Side-chain replacements in an antibody Fv modelled against the RimO TRAM domain

The starting design was an antibody Fv placed against the TRAM domain of the ribosomal protein uS12 methylthiotransferase RimO from Ralstonia nicotianae. All structures and all changes in binding were computed, and none was checked by experiment.

Target: QRKVGKTLRVLVDEVNQDGGIGRSSADAPEIDGLVYIAPPSKPYKRYKAGDFVSVKITGADGHDLWGEV

Starting design: VH: QVQLQESGGGLVQPRGSLKLSCAASGFTFSSYSMNWVRQAPGKGLEWVARINSPSYDYATYYADSVRDRFTISRDDSQSMLYLQMNNLKTEDTGIYYCVRFWFNGAKSYWGQGTTLTVSS VL: DIQLTQSPSSLAVSAGEKVTMNCKSSQNLFYEKIGRYLLAWYRQKPGQSPKLLIYWASNRSSGVPDRFTGSGSGTDFTLTISSVQAEDLAVYYCKQDLSDPTFGGGTKLEIK

The two are predicted to dock like this:
Amino acid sequence: QRKVGKTLRVLVDEVNQDGGIGRSSADAPEIDGLVYIAPPSKPYKRYKAGDFVSVKITGADGHDLWGEV
Amino acid sequence: QVQLQESGGGLVQPRGSLKLSCAASGFTFSSYSMNWVRQAPGKGLEWVARINSPSYDYATYYADSVRDRFTISRDDSQSMLYLQMNNLKTEDTGIYYCVRFWFNGAKSYWGQGTTLTVSS
Amino acid sequence: DIQLTQSPSSLAVSAGEKVTMNCKSSQNLFYEKIGRYLLAWYRQKPGQSPKLLIYWASNRSSGVPDRFTGSGSGTDFTLTISSVQAEDLAVYYCKQDLSDPTFGGGTKLEIK
């Protein structure tokens, strides 16, 4: 997909032991699906609901994207 | 690439013990919950246990069929997952898979399995 | 525990035919936080580890052919193979992820 390899600002909606979910900021209004975020690889990369994080997009499936911080 | 390799299976008498191992590579092992899933001969799949990452305090969860007999553990410095199995029953016979689930089931990575046979 | 019941337990079809198999859950599998049904379909070919085909009821996993379609909602889910090929000989399992995972008993597909 055209977004793979790019970094998006993501508002984190929920987090659990398998990672997080969020939605892109207004900077990418064409994104109408969810962004799935890998679990943090390091403690300082930990994120929580309500955070804005920079997510490098590593995959896409339909309207949804996924990536890592 | 994500790779998971199980080992340690074998033939054990009932009420015996055995420890399974799973060597992981190709990903940051310490970031993920890890699971064991088993399959009895000619039967379906049964989830056995999960251990969460350090970020979730290594919390452990077990299927009722194995609770108090099996202990899941991990060594993040060696990227190893373990399953200590005690008081084994013939019903525990099967192939044991090391599995990483991610994104609420959106991805899964499976090892090739190791076989446990519990027979008198 | 959330129980999954698959039907039929087995079936045999000719290559090129359409196949439909079902999975029924004891509980609604809707996960409000992501707005998806947490139901997956796996294929296990003889002698191989299971492979994820469909996640969240209807999303095809990467590399899965278009002939595989997942559908359904609530407690009732369907896997459809639009034109069965010889390589589709396998047992198919549904799995739920709303709680600690549980699997259906499987549907064995044979090619006549």
């Amino acid at each position: 997909q055209r977004k793979v390899g790019k970094t998006l600002r993501v508002l984190v909606d929920e987090v659990n032991q398998d990672g997080g979910i969020g939605r892109s900021s207004a900077d990418a209004p064409e994104i109408d699906g969810l962004v799935y975020i890998a679990p943090p690889s390091k403690p300082y990369k930990r994120y929580k609901a309500g955070d804005f994080v920079s997510v490098k997009i590593t995959g896409a499936d339909g309207h949804d994207l996924w990536g890592e911080v | 690439q994500v790779q998971l390799q199980e080992s340690g299976g074998g033939l054990v008498q009932p009420r015996g013990s055995l420890k399974l191992s799973c060597a992981a590579s190709g990903f940051t092992f310490s970031s993920y919950s890890m699971n064991w899933v088993r399959q009895a001969p000619g039967k379906g799949l049964e989830w056995v246990a999960r251990i969460n990452s350090p970020s979730y305090d290594y919390a452990t969860y077990y299927a009722d069929s194995v609770r108090d007999r099996f202990t899941i553990s991990r060594d993040d410095s060696q990227s190893m997952l373990y399953l200590q199995m005690n008081n084994l029953k013939t019903e525990d016979t099967g192939i044991y898979y090391c599995v990483r689930f991610w994104f609420n089931g959106a991805k899964s990575y499976w090892g090739q399995g190791t076989t446990l046979t519990v027979s008198s | 525990d959330i129980q999954l019941t698959q039907s039929p337990s087995s079936l045999a079809v000719s290559a090129g035919e359409k196949v439909t198999m079902n999975c029924k859950s004891s509980q609604n599998l809707f996960y409000e936080k992501i707005g998806r049904y947490l139901l997956a379909w796996y294929r296990q070919k003889p002698g191989q580890s299971p492979k994820l085909l469909i996640y969240w009821a209807s999303n095809r996993s990467s590399g899965v052919p278009d002939r595989f379609t997942g559908s359904g909602s609530g407690t009732d889910f369907t896997l459809t193979i639009s034109s069965v090929q010889a390589e589709d000989l396998a047992v198919y399992y549904c799995k739920q992820d709303l709680s600690d995972p549980t699997f259906g008993g499987g549907t064995k597909l044979e090619i006549k």

Residues are numbered sequentially along each chain, not by an antibody scheme. In the starting model, heavy S31 and Y32 lay against target P39, and heavy N52 and Y56 met the target loop at N16 and Q17. In CDR-H3, heavy W102 touched target D18 and A38, and heavy K107 rested on target W66. Light K33 formed a salt bridge with target E14, while light I34 and W56 packed against target I21 and Y36, respectively. This served as the first working design.

1. The first mutant combined heavy N104->G in CDR-H3 with light I34->L in CDR-L1. N104 had grazed target N16 and D18, and I34 had packed on target I21. After these replacements, the predicted affinity was about the same, and the working design was kept. G104 made no lasting contact, while L34 still met target I21. The asparagine had probably contributed little, and either aliphatic isomer seemed able to cover the target's isoleucine.

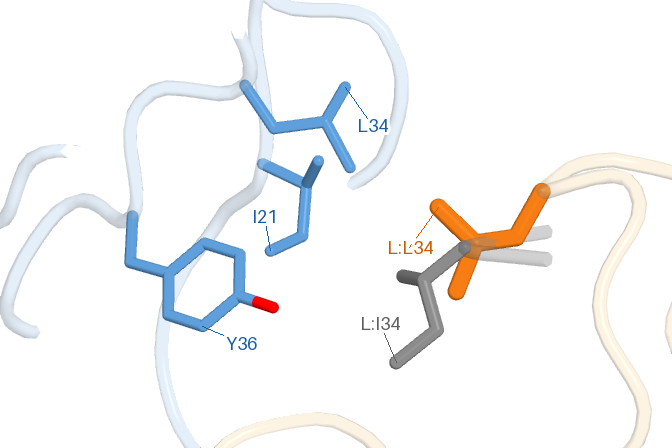
Light I34->L near target I21, L34 and Y36, with the old side chain in gray, the new one in orange and target residues in blue. Throughout, dashed lines are the polar contacts of just the one model drawn; only those that persist from model to model count as bonds in the text.

2. Heavy T28->I in CDR-H1 was paired with heavy Y56->G in CDR-H2. T28 had brushed target S41, whereas Y56 had packed against target N16 and Q17 and hydrogen-bonded to the N16 backbone. This form was predicted to grip the target less tightly and was dropped. It could not be placed reliably, so its contacts were unknown. Loss of the aromatic ring was the likelier cause, although the two replacements were not separated.

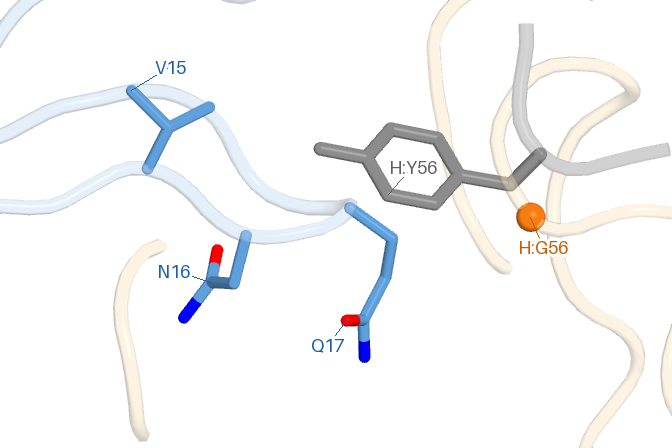
Heavy Y56->G beside target V15, N16 and Q17.

3. Heavy Y32->L in CDR-H1 was combined with heavy R50->L in CDR-H2. Y32 had lain against target P39, and R50 had just reached target Q17. Modelled binding was impaired, and neither replacement was retained. No dependable arrangement of the complex emerged. Leucine may have been too short to stand in for the ring against proline, or poorly suited to a polar glutamine neighbour.

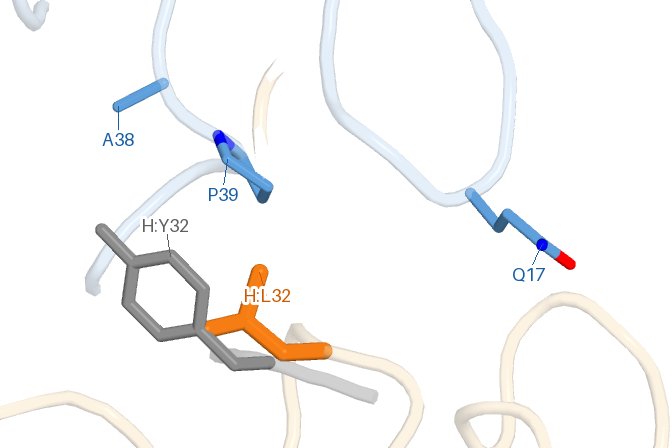
Heavy Y32->L with target Q17, A38 and P39.

4. This mutant carried heavy Y56->F and light Y31->R. Y56 had engaged target N16 and Q17 through its ring and a hydrogen bond, while Y31, in CDR-L1, had no persistent contact. Computed binding strength seemed level with that of the working design, which stayed in place. F56 kept the packing without the hydrogen bond, R31 formed a salt bridge with target E14, and heavy S55 lost its backbone hydrogen bond to target R46. Either the hydroxyl mattered little or the new charge pair offset its loss.

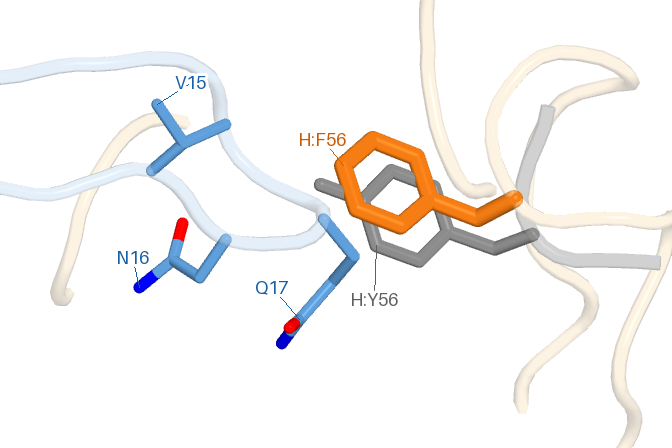
Heavy Y56->F alongside target V15, N16 and Q17.

5. Heavy S31->V in CDR-H1 was made together with heavy N104->R. S31 had touched target P39 and hydrogen-bonded to the target P40 backbone, and N104 had only skimmed target N16 and D18. Under these replacements, predicted binding was better, and the mutant became the working design. V31 packed on target S41, and R104 formed a salt bridge with target E14, although hydrogen bonds from heavy S55 to target R46 and heavy W102 to target D18 disappeared. Turning a marginal contact into a charge pair was a plausible source of the gain, but the valine may have shared in it.

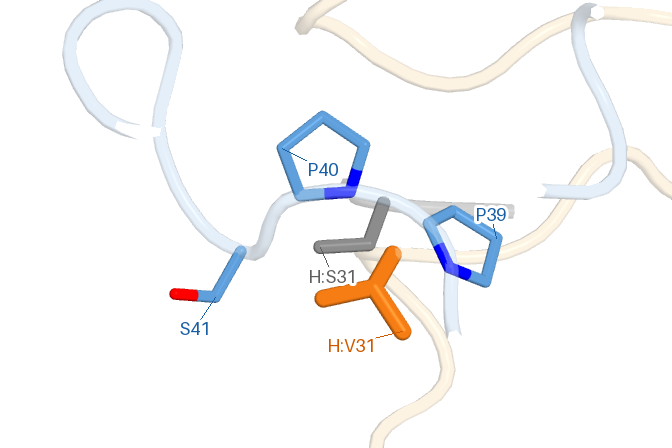
Heavy S31->V next to target P39, P40 and S41.

6. Heavy Y32->N was paired with heavy N52->R in CDR-H2. The old residues had packed on target P39 and Q17, respectively. After the change, the expected affinity was much lower, and the mutant was set aside. Its position on the target was too uncertain for contacts to be assigned. A short amide may have left the proline uncovered, and a long arginine may have crowded the glutamine.

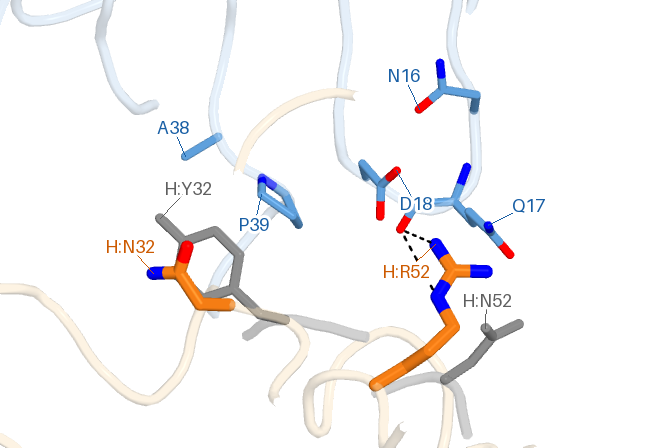
Heavy N52->R and Y32->N with target N16, Q17, D18, A38 and P39.

7. Heavy F103->I was made alone in CDR-H3, where the phenylalanine had contacted target E14, N16, G19, G20 and I21. The isoleucine form was predicted to hold the target more tightly and became the working design. I103 gave up target G19, kept the other partners and added target D18 and Y36. Heavy R104 now also packed on target E14, and heavy S55 regained its bond to target R46, while light S62 lost a backbone hydrogen bond to target D61. A compact, branched side chain probably fitted this glycine-lined surface better than a flat ring.

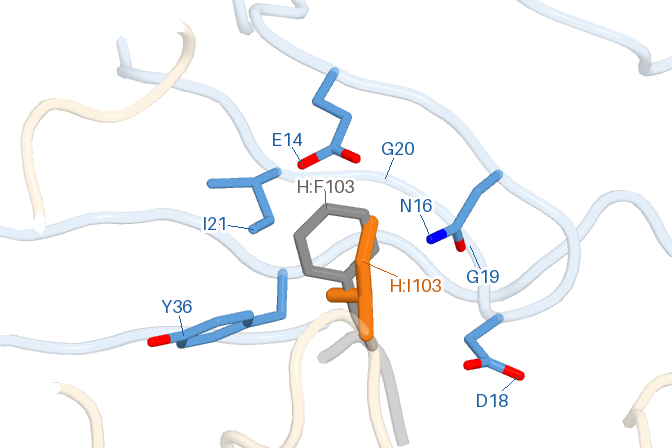
Heavy F103->I among target E14, N16, D18, G19, G20, I21 and Y36.

8. Heavy R50->T was combined with heavy Y56->F. In the working design, R50 had packed on target Q17, and Y56 on target Q17 and P40 while bonding to the target N16 backbone. Computed binding was severely impaired, so the pair was discarded. T50 no longer held the target, F56 touched target N16 and Q17 without a hydrogen bond, and heavy S55 lost its bonds to target P40 and R46. Because Y56->F had been tolerated in mutant 4, suspicion fell on the shortened residue 50, though the backgrounds differed.

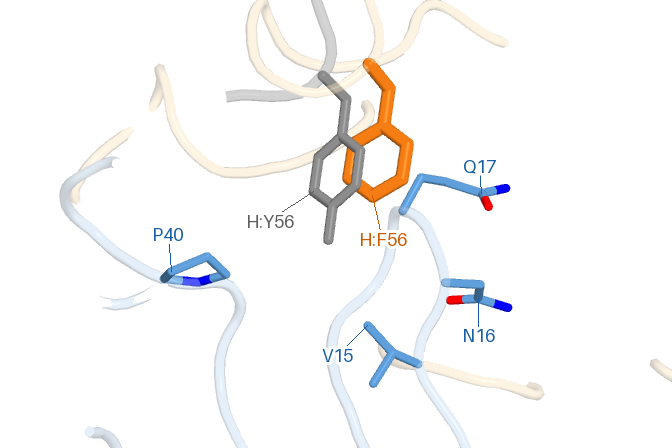
Heavy Y56->F near target V15, N16, Q17 and P40.

9. Heavy Y32->V, on its own, replaced the ring that had rested on target P39. Predicted binding strength was far below that of the working design, which was retained. V32 only brushed target Q17 and P39. Heavy S33 exchanged its hydrogen bond to the target Q17 backbone for one to target D18, and heavy K107 lost a salt bridge with target D61. Valine appeared too short to cover the proline, consistent with the mutants bearing leucine or asparagine here.

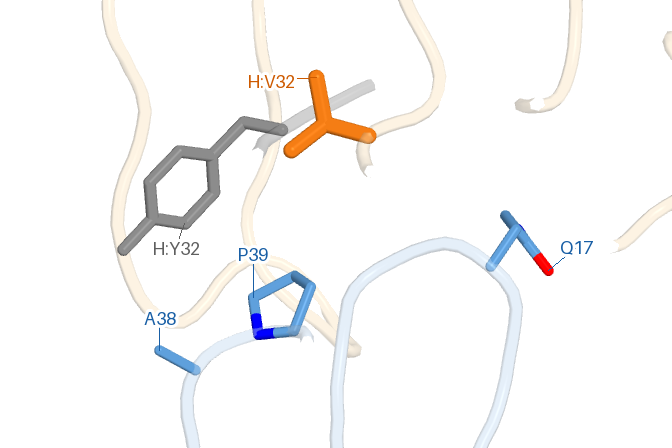
Heavy Y32->V facing target Q17, A38 and P39.

10. Heavy K107->R in CDR-H3 was paired with light R36->V in CDR-L1. K107 had formed a salt bridge with target D61 and packed on target W66, and R36 had grazed target L34. Under this pair, modelled binding was essentially unaffected, and the working design stood. R107 kept the salt bridge but left the tryptophan, and V36 made no stable contact. The preserved positive charge probably sufficed at heavy 107, and light R36 had little to lose.

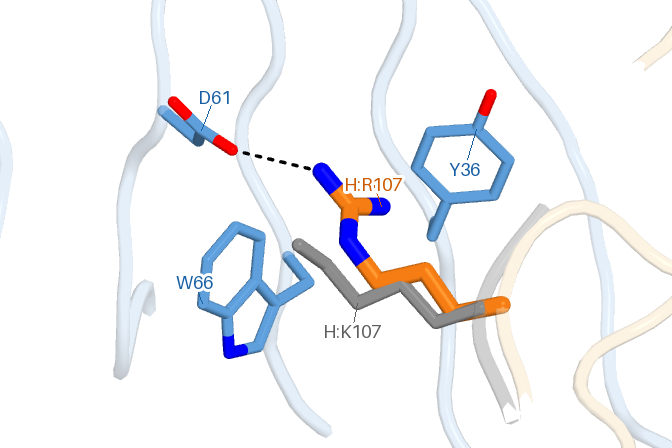
Heavy K107->R with target Y36, D61 and W66.

11. Heavy N52->S accompanied heavy Y56->F. N52 had packed on target Q17, and Y56 had bonded to the target N16 backbone while touching target Q17 and P40. After these replacements, the computed affinity was much lower, and both were dropped. S52 still touched target Q17, and F56 met target N16 and Q17 without the hydrogen bond. Heavy S33 again traded the target Q17 backbone for D18, and heavy I103 lost target Y36, although the light chain gained hydrogen bonds. The contacts did not readily explain so large a predicted loss.

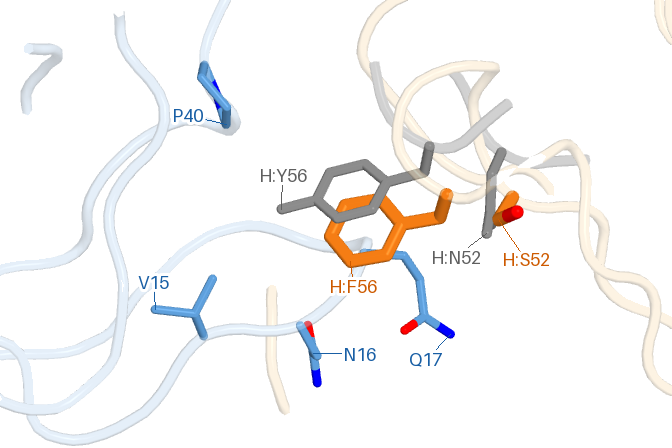
Heavy Y56->F and N52->S beside target V15, N16, Q17 and P40.

12. Heavy S33->Q in CDR-H1 was combined with heavy K107->H. S33 had hydrogen-bonded to the target Q17 backbone, and K107 had engaged target D61 and W66. This form was expected to grip the target far less tightly and was not kept. Q33 only skimmed target Q17 and D18, and heavy R50 and N52 both lost target Q17. H107 retained the tryptophan contact but not the salt bridge. The larger glutamine may have pushed the target loop away, and a mostly neutral histidine was probably a poor partner for aspartate.

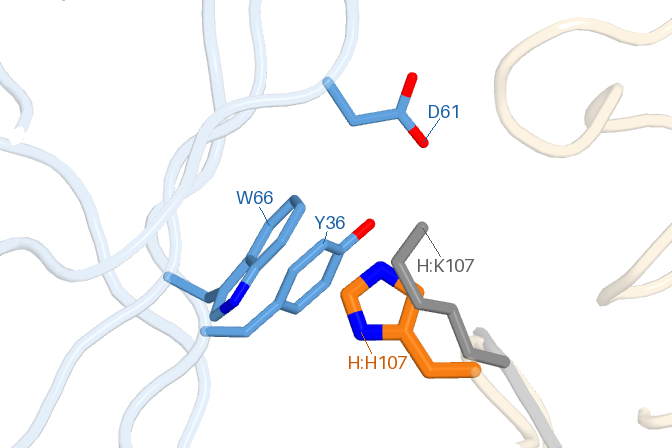
Heavy K107->H near target Y36, D61 and W66.

13. Heavy Y56->W was paired with light Y55->R, a framework position adjoining CDR-L2. Y56 had contacted target N16, Q17 and P40, and Y55 had hydrogen-bonded to target D64. Predicted binding was improved, and the mutant became the working design. W56 packed on target N16 and Q17 without the tyrosine's hydrogen bond. R55 formed salt bridges with target D61 and D64, packed against D61 and bonded to its backbone. Light I34 and R36 settled on target L34, while heavy V31 left target S41. An arginine spanning neighbouring carboxylates offered the clearest explanation, but the larger ring may also have helped.

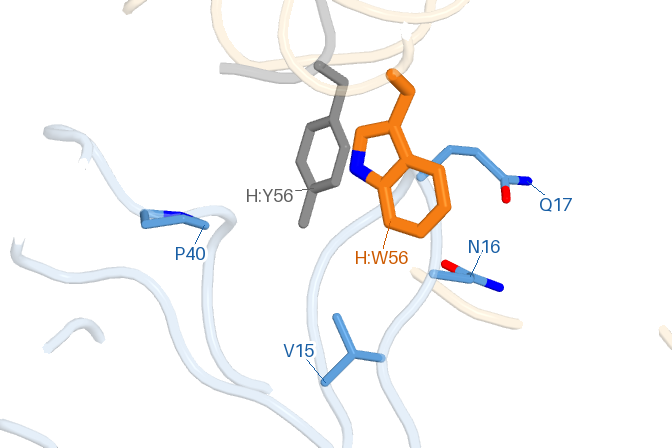
Heavy Y56->W with target V15, N16, Q17 and P40.

14. Heavy Y32->R was combined with light K33->L in CDR-L1. These residues had packed on target P39 and E14, respectively. Modelled binding strength seemed level with that of the working design, which was left unchanged. Both new residues kept those contacts, and heavy W102 gained target I37 and A38. Arginine, long and flat at its tip, could apparently cover the proline where shorter residues had not. The lysine's charge may have been dispensable with heavy R104 already paired to target E14.

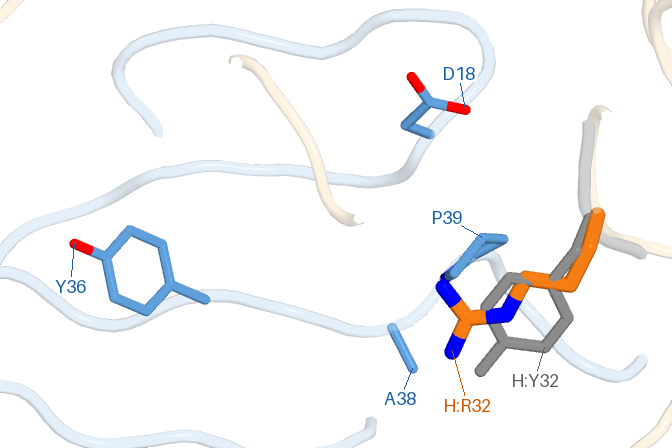
Heavy Y32->R alongside target D18, Y36, A38 and P39.

15. Heavy R100->V was made alone at the base of CDR-H3, where the arginine had no sustained contact with the target. Under this replacement, predicted binding was much worse, and the working design was kept. V100 likewise stayed clear of the target, but heavy W102 lost target Y36, and heavy S33 and I103 picked up target D18 and G19, respectively. Direct contacts did not account for the result. The arginine may have supported the loop's shape or complemented the acidic target from a distance.

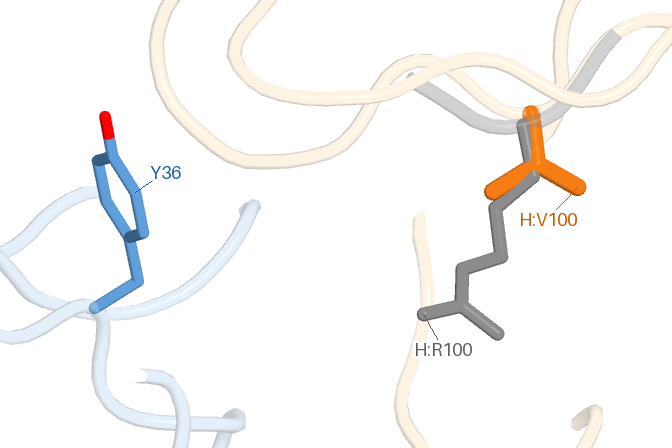
Heavy R100->V with target Y36.

The best design overall was mutant 13, carrying heavy S31->V, Y56->W, F103->I and N104->R and light Y55->R. Its interface was modelled with confidence, and it was predicted to bind far better than the starting design.

Final design: VH: QVQLQESGGGLVQPRGSLKLSCAASGFTFSVYSMNWVRQAPGKGLEWVARINSPSWDYATYYADSVRDRFTISRDDSQSMLYLQMNNLKTEDTGIYYCVRFWIRGAKSYWGQGTTLTVSS VL: DIQLTQSPSSLAVSAGEKVTMNCKSSQNLFYEKIGRYLLAWYRQKPGQSPKLLIRWASNRSSGVPDRFTGSGSGTDFTLTISSVQAEDLAVYYCKQDLSDPTFGGGTKLEIK

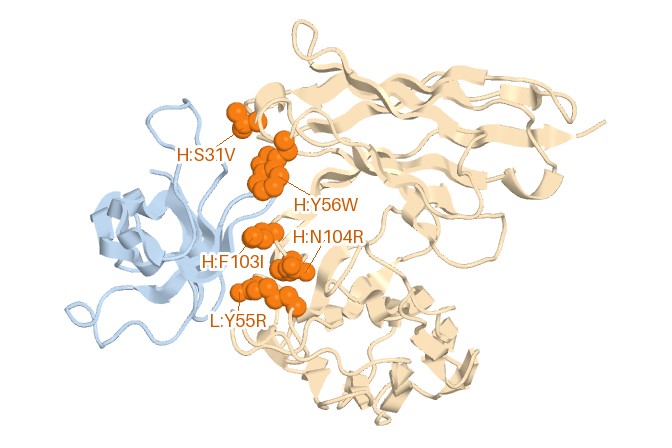
The final complex, with the target in pale blue, the binder in pale orange and side chains that differ from the start as orange spheres.

Overall, the predictions favored positive charge opposite the target's acidic residues: heavy R104 at target E14, light R55 at target D61 and D64, and lysine or arginine at heavy 107, near target D61 and W66. Between these sites they favored hydrophobic packing, with a branched heavy I103 over target G20 and I21, light I34 and W56 on target I21 and L34, and heavy W102 on target Y36 and W66. The target loop at N16 and Q17 appeared best served by an aromatic residue at heavy 56, a small serine at heavy 33, and retention of heavy R50 and N52. Target P39 called for a long or broad side chain at heavy 32, either tyrosine or arginine.

The predictions argued against shortening heavy 32 or exchanging heavy R100 for valine, despite that arginine's lack of direct contact. Less certainly, since the evidence came from paired replacements, they also disfavored disturbing the residues around target Q17, removing the ring at heavy 56 and giving up the charge at heavy 107.